# Fitting a minibinder to a thioredoxin-related protein

How do you cover exposed aromatic rings without stranding the polar groups between them? This site on a thioredoxin-related protein from Alphaproteobacteria mixes greasy side chains with charges and open backbone, and any polar group that loses its water needs a new partner.

The target sequence: MLRSFVLSAAMTVAFFSLAKAETVLLMAEERGCYWCARWTEEIGPIYPKTAVGKTAPLIRYNRRDETPDVLLTNSVRFTPTFILAHDGQEVGRIEGYPGEDFFWALLKSLFTDANIAIDETGKTNDS

The starting minibinder, 63 residues long: EKFSLKDFSEEDLETVAKFYEYVVKEDGGGSLNELLEFFENMSPEQAKYMIDQIKKFLEKKLQ

Predicted starting complex, target first:
């Protein structure tokens, strides 16, 4: 019984770690950031519903706080800064928010450049 | 300080115009006025970094 519980907990942790080790999108932000607020209002509600958002779940953090467990190529210079991370390592970033349509174009380009496939199975109503 | 259209070089304006045209062609959407508004509400330093990212994007897509 105790060995079974330990095995179950270990598998849960390993499963969670494996899922986190794939792909995420970090959003470095700060309080009073105008463009952070615009992104949050315009993209935030939509992002988790998109194929891109399902492939790379959003992790928000304040740039003044501890950086998530991800190796960044460079320090964060602007907010918002979006960092595409794969297996705990930055593979691309967008420094700024240029509006909805243009943000999506830049973000999808990061996936292509990093050879990260986007899960299109979540795409609905696209006949 | 806000970015101004007078802060665009000719090359930067061409880059933004190409980006707008690409997005309109691919998605059938996008507003030039909206895109310019976003640039005008950025700092000049941030706008230059965004233009550089757009240049790299276009280089990949137009190959």
């Amino acid at each position: 019984m105790l060995r079974s519980f330990v095995l179950s907990a270990a598998m849960t942790v390993a499963f969670f770690s494996l899922a986190k080790a794939e792909t995420v999108l970090l959003m470095a932000e700060e309080r009073g950031c105008y463009w952070c607020a615009r992104w949050t209002e315009e993209i935030g509600p939509i992002y988790p519903k998109t194929a891109v958002g399902k492939t790379a779940p959003l992790i928000r953090y304040n740039r003044r706080d501890e950086t998530p467990d991800v190796l960044l190529t460079n320090s964060v210079r602007f907010t918002p800064t979006f960092i595409l991370a794969h297996d705990g390592q930055e593979v691309g970033r967008i420094e700024g928010y240029p509006g909805e349509d243009f943000f999506w174009a830049l973000l999808k380009s990061l996936f292509t450049d990093a050879n990260i496939a986007i899960d299109e199975t979540g795409k609905t109503n696209d006949s | 300080e806000k970015f101004s259209l007078k802060d665009f070089s000719e090359e930067d304006l061409e880059t933004v115009a190409k980006f707008y045209e690409y997005v309109v062609k691919e998605d059938g959407g996008g507003s030039l006025n909206e895109l310019l508004e976003f640039f005008e509400n950025m700092s000049p330093e941030q706008a230059k970094y965004m233009i550089d990212q757009i240049k790299k994007f276009l280089e990949k897509k137009l190959q």

The binder's first helix meets target F102, its second lies against target W35 and P98, and its third runs from target F78 to D113. Each trial makes replacements in the parent, the best design so far. The structures and binding effects may be plausible, but all are computed, not measured.

## V23A

What does trimming a valine in helix 1 do? Predicted affinity decreases, and the parent stays. Binder V23 rests against target D101 and F102, while the alanine variant cannot be placed reliably. The two lost methyl groups probably help seat this helix.

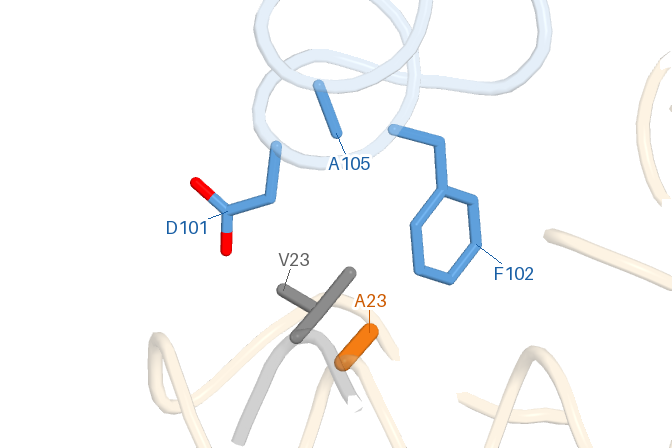
V23A beside target D101, F102 and A105, with the old side chain gray, the new one orange and target residues blue. Here and below, any dashes link polar atoms that lie close in one sampled model; a bond that most other predictions lack is treated as absent in the text.

## Y20R + N41G

How does the binder fare with arginine in helix 1 and glycine in helix 2? Predicted binding is about the same, so the pair is not kept. Arginine leans on target F102 as tyrosine did. Glycine gives up asparagine's packing against target W35 but hydrogen-bonds to it through the backbone, so both target rings remain engaged.

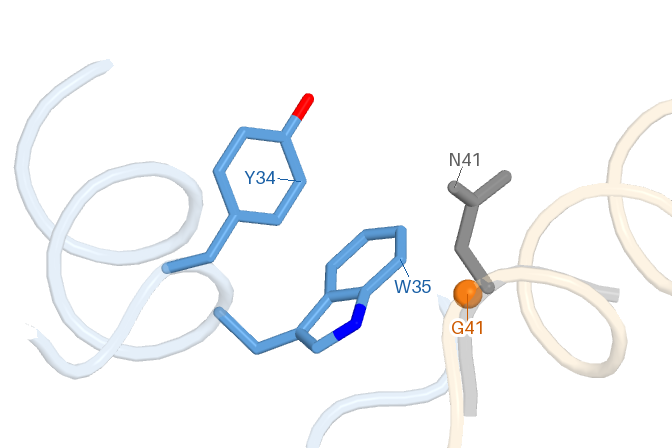
N41G near target Y34 and W35.

## Y49N

Can a small amide stand in for a tyrosine in helix 3? Y49N is predicted to strengthen binding and gives a new parent. The tyrosine touches target R77 and F78 and hydrogen-bonds to R77. Asparagine keeps the F78 contact and bonds to target E95 instead. An amide is a good donor to a carboxylate, which may make this the more useful pairing.

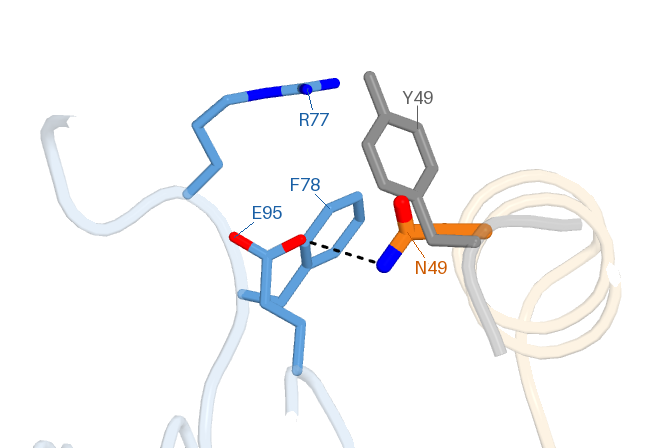
Y49N with target R77, F78 and E95.

## F38T + M50D + F57H

What if three hydrophobic residues in helices 2 and 3 turn polar? The variant is predicted to bind far worse and is dropped. In the parent, binder F38 covers target W35, R38, P98 and G99; binder M50 lies on target G96 and P98; and binder F57 meets target A105, L106 and S109.

The variant has no dependable bound arrangement. Lost nonpolar cover and a carboxylate in methionine's place are plausible causes, but their shares cannot be separated.

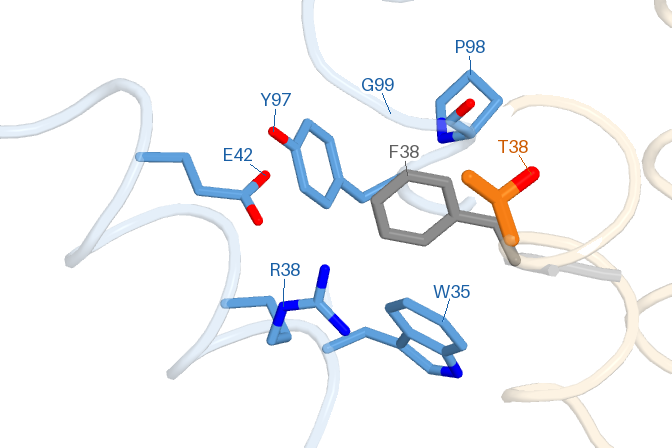
F38T, overlaid on the parent's pose, near target W35, R38, P98 and G99.

## Y20Q + M50Y

What comes of removing a tyrosine from helix 1 and adding one to helix 3? The result is inferior by the score, and the parent stands. Glutamine preserves the contact with target F102. Binder Y50 keeps target P98 but exchanges G96 for L106, so perhaps a rigid ring follows this loop less well than methionine. Either replacement could contribute.

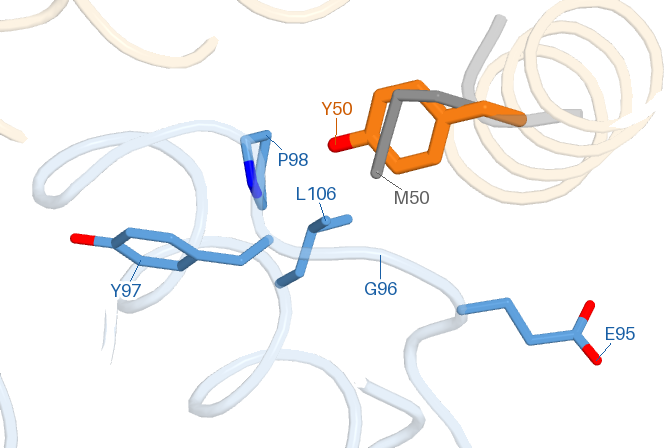
M50Y among target G96, P98 and L106.

## Y20N + D27Y + F38K

How do two replacements in helix 1 combine with a lysine in helix 2? Predicted affinity increases greatly, and all three enter the parent. Binder N20 still touches target F102. Where binder D27 only grazes target K108, tyrosine lies against both A105 and K108.

Binder K38 loses phenylalanine's contact with target R38, keeps W35, P98 and G99, and adds a salt bridge to target E42. Lysine's hydrocarbon stem and charged tip seem suited to this mixed patch, although the new tyrosine could matter as much.

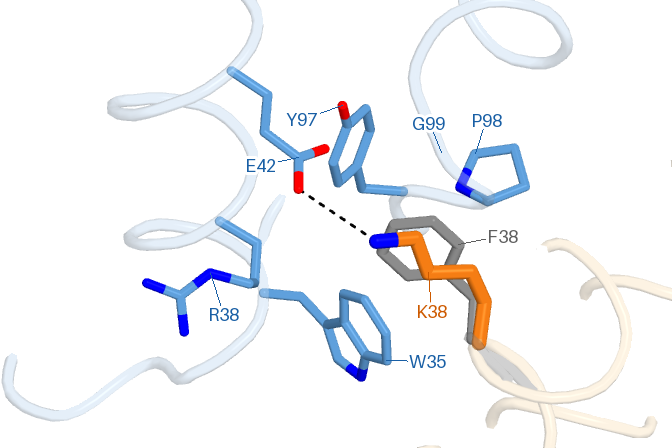
F38K with target W35, E42, P98 and G99.

## N49Y + Q53H + F57M

What happens when helix 3 regains its tyrosine and takes histidine and methionine too? These replacements are predicted to weaken binding sharply and are discarded. Binder Y49 bonds to target R77 again in place of E95. Histidine shifts the backbone hydrogen bond of binder Q53 from target E95 to R93, and touches target I94 and L106.

Methionine merely brushes the target helix that binder F57 covered. Elsewhere, binder K38 loses its salt bridge and binder M42 leaves target W35, so the cost may be spread widely.

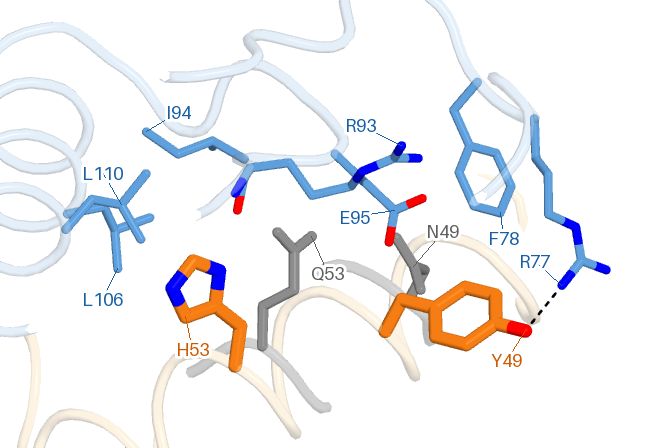
Q53H and N49Y near target R77, F78, R93 and E95.

## Y27S + M50F + K60G

Suppose positions 27 and 60 shrink while position 50 becomes aromatic? Predicted affinity decreases steeply, leaving the parent in place. Serine touches target D101 in place of A105 and K108, and phenylalanine trades target G96 for L106. Glycine removes helix 3's salt bridge to target D113 and may loosen the helix itself. Binder K38 also loses target E42 and G99, and binder M42 loses target W35. No single replacement can be blamed.

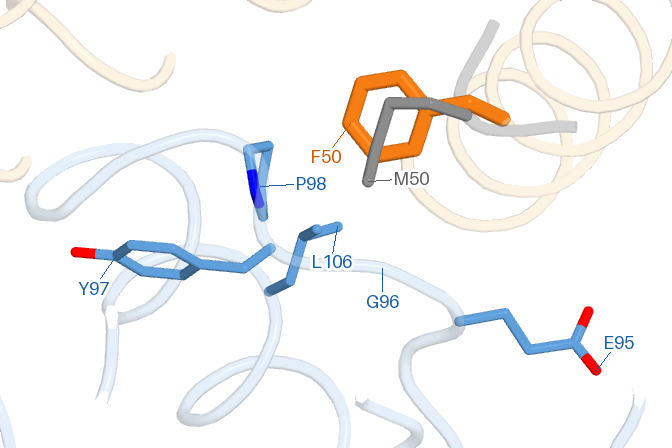
M50F beside target G96, P98 and L106.

## K38N + E45D

What do shorter polar side chains do in helices 2 and 3? They are predicted to boost binding, and both carry forward. Binder N38 gives up the salt bridge to target E42 and the contact with G99. It stays against target W35 and hydrogen-bonds to target R38 and the backbone of P98.

Binder D45 hardly reaches target F78, which glutamate touched. An amide that both donates and accepts is therefore the more appealing explanation, though it is not tested alone.

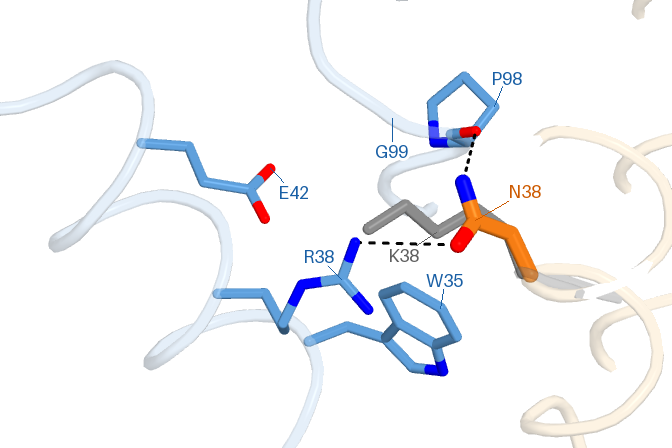
K38N among target W35, R38, E42 and P98.

## G29K + I54F

Does added bulk in the first loop and helix 3 matter? Predicted affinity holds roughly steady, and the parent is retained. Lysine rests on target D101, which glycine only skimmed, and phenylalanine reaches target P98, whereas isoleucine had no lasting contact. Binder E34 also comes close to target D101, and their repulsion might offset the added packing.

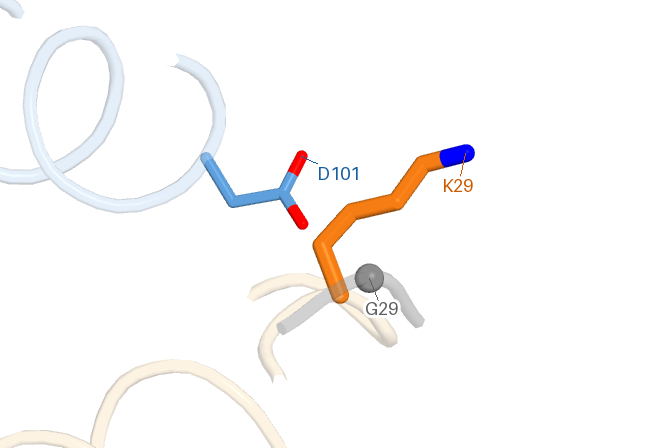
G29K next to target D101.

## N38H

Can histidine do asparagine's job in helix 2? It is predicted to bind worse, so asparagine stays. The ring touches target W35, P98 and G99, but the hydrogen bonds to target R38 and P98 vanish, as does binder M42's contact with W35. This suggests that polar geometry counts for more here than coverage alone.

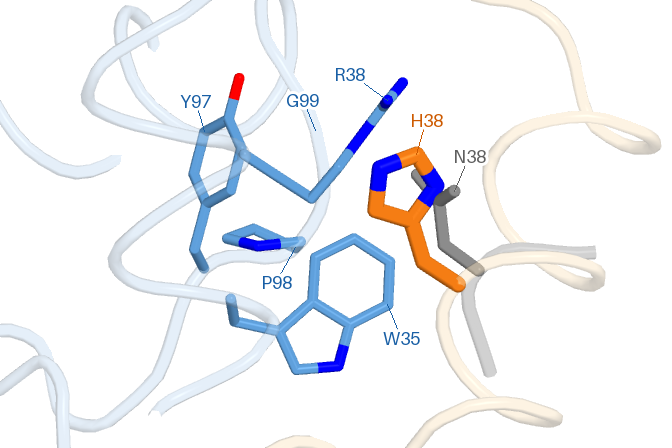
N38H with target W35, R38, P98 and G99.

## Q46M + I54F

What about methionine and phenylalanine along helix 3? Predicted binding is essentially unchanged, and neither is adopted. Methionine keeps glutamine's contact with target F78 and adds G96, while phenylalanine again reaches target P98. Binder F57 slips off target A105, so packing may simply be redistributed.

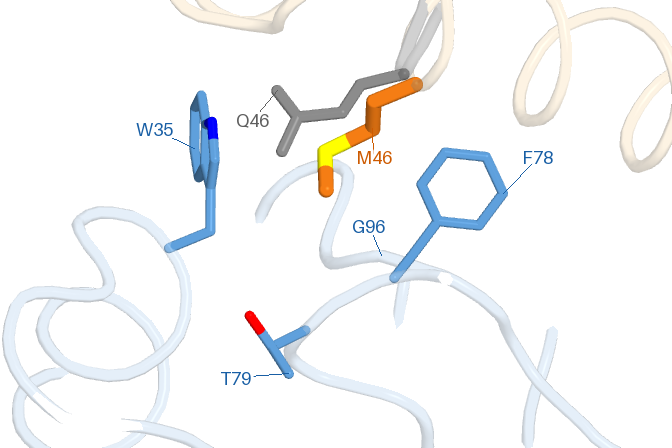
Q46M near target F78 and G96.

## N41W + M50I

How do tryptophan in helix 2 and isoleucine in helix 3 perform? The pair is predicted to diminish binding and is set aside. Tryptophan repeats asparagine's contacts with target Y34 and W35, backbone hydrogen bond included. Isoleucine only skims the target stretch from E95 to P98, and binder F57 loses target A105. The branched side chain may lack methionine's reach, though a cost from tryptophan remains possible.

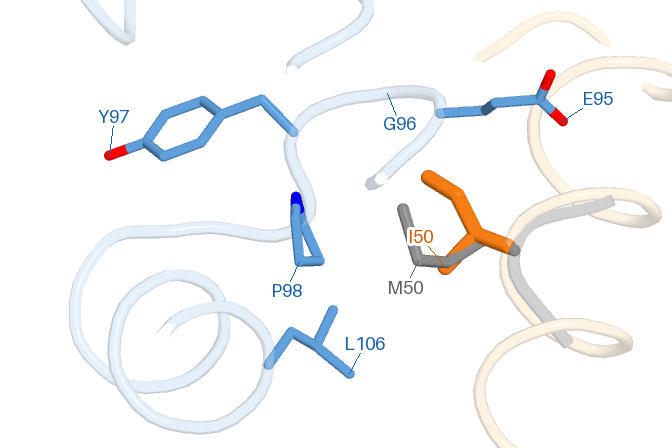
M50I alongside target E95, G96, Y97 and P98.

## S31I + N38Q + Q53L

What follows from a longer amide in helix 2, plus nonpolar residues in the first loop and helix 3? This variant is far inferior by the score and goes no further. It has no trustworthy docked structure, so its contacts are unknown. Binder S31 scarcely touches target F102 to begin with. Leucine cannot reproduce binder Q53's side-chain bond to the backbone of target E95, and glutamine may overshoot the partners of binder N38.

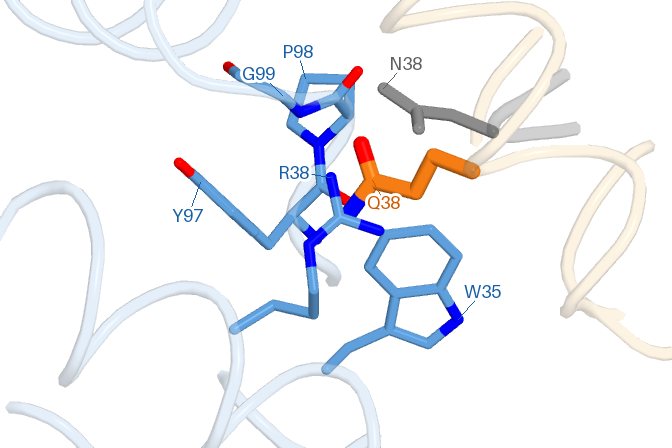
N38Q, superimposed on the parent's pose, near target W35, R38 and P98.

## F19W + N38L + F57L

What if each helix receives a new hydrophobic side chain? Predicted affinity decreases by a wide margin, and the parent remains. Tryptophan meets target F102 and L106 just as binder F19 does. Binder L38 touches target W35 and P98 without asparagine's hydrogen bonds, and binder L57 keeps target S109 but loses A105 and L106. Both losses plausibly contribute.

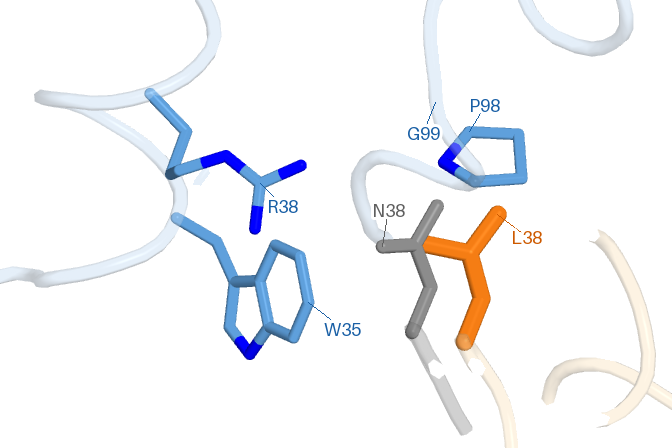
N38L beside target W35, R38 and P98.

## G29K

What does the loop lysine do alone? Predicted affinity stays about level, so glycine is kept. Lysine again turns a glancing contact with target D101 into packing, and binder E34 again approaches that like charge. Since the result matches G29K + I54F, the phenylalanine appears to add little either.

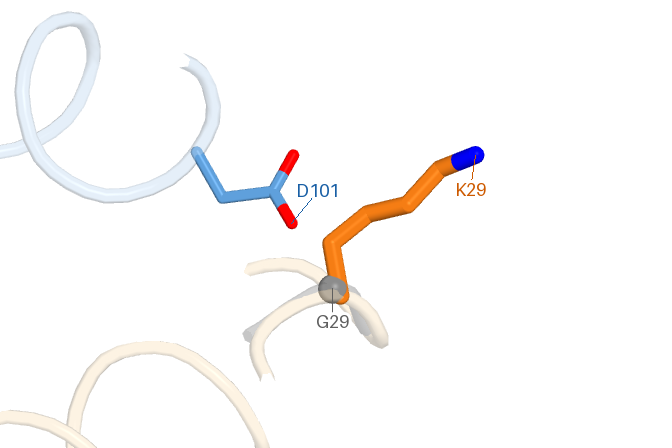
G29K as a single replacement, with target D101.

## The final design

The best design comes from the K38N + E45D trial. Relative to the start it carries Y20N + D27Y + F38N + E45D + Y49N, and it is predicted to bind far better, with a confidently modelled interface.

Its sequence: EKFSLKDFSEEDLETVAKFNEYVVKEYGGGSLNELLENFENMSPDQAKNMIDQIKKFLEKKLQ

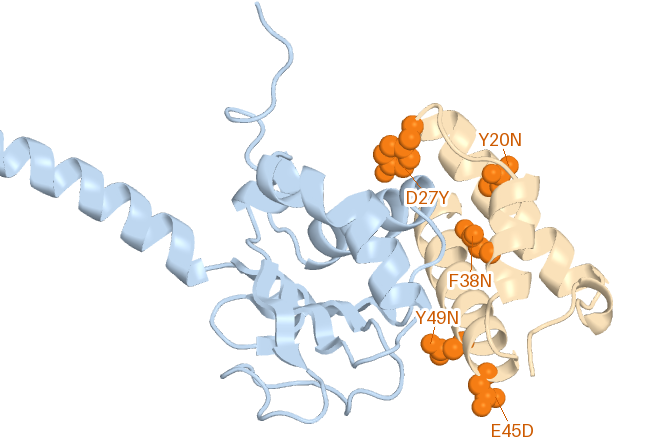
The whole final complex, with the target pale blue, the binder pale orange and side chains that differ from the start as orange spheres.

## What this target wants from a binder

The predictions favor nonpolar cover on the target helix bearing F102, A105 and L106, supplied by binder F19, V23, Y27, L35 and F57. They also favor flexible methionine at binder position 50, over target G96 and P98. Every variant replacing M50 or F57 fares worse, although always alongside other replacements.

Around that core, the predictions favor well-placed amides: binder N38 for target R38 and the P98 backbone, and binder N49 and Q53 for target E95 and its backbone. Binder K60 adds a positive charge opposite target D113, while binder position 20 keeps touching target F102 with quite different side chains.

The clearest things to avoid are shrinking binder V23 to alanine and trading the amides at binder positions 38 and 49 for rings that miss their hydrogen-bond partners. Extra packing from binder positions 29, 46 and 54 brings no evident predicted gain.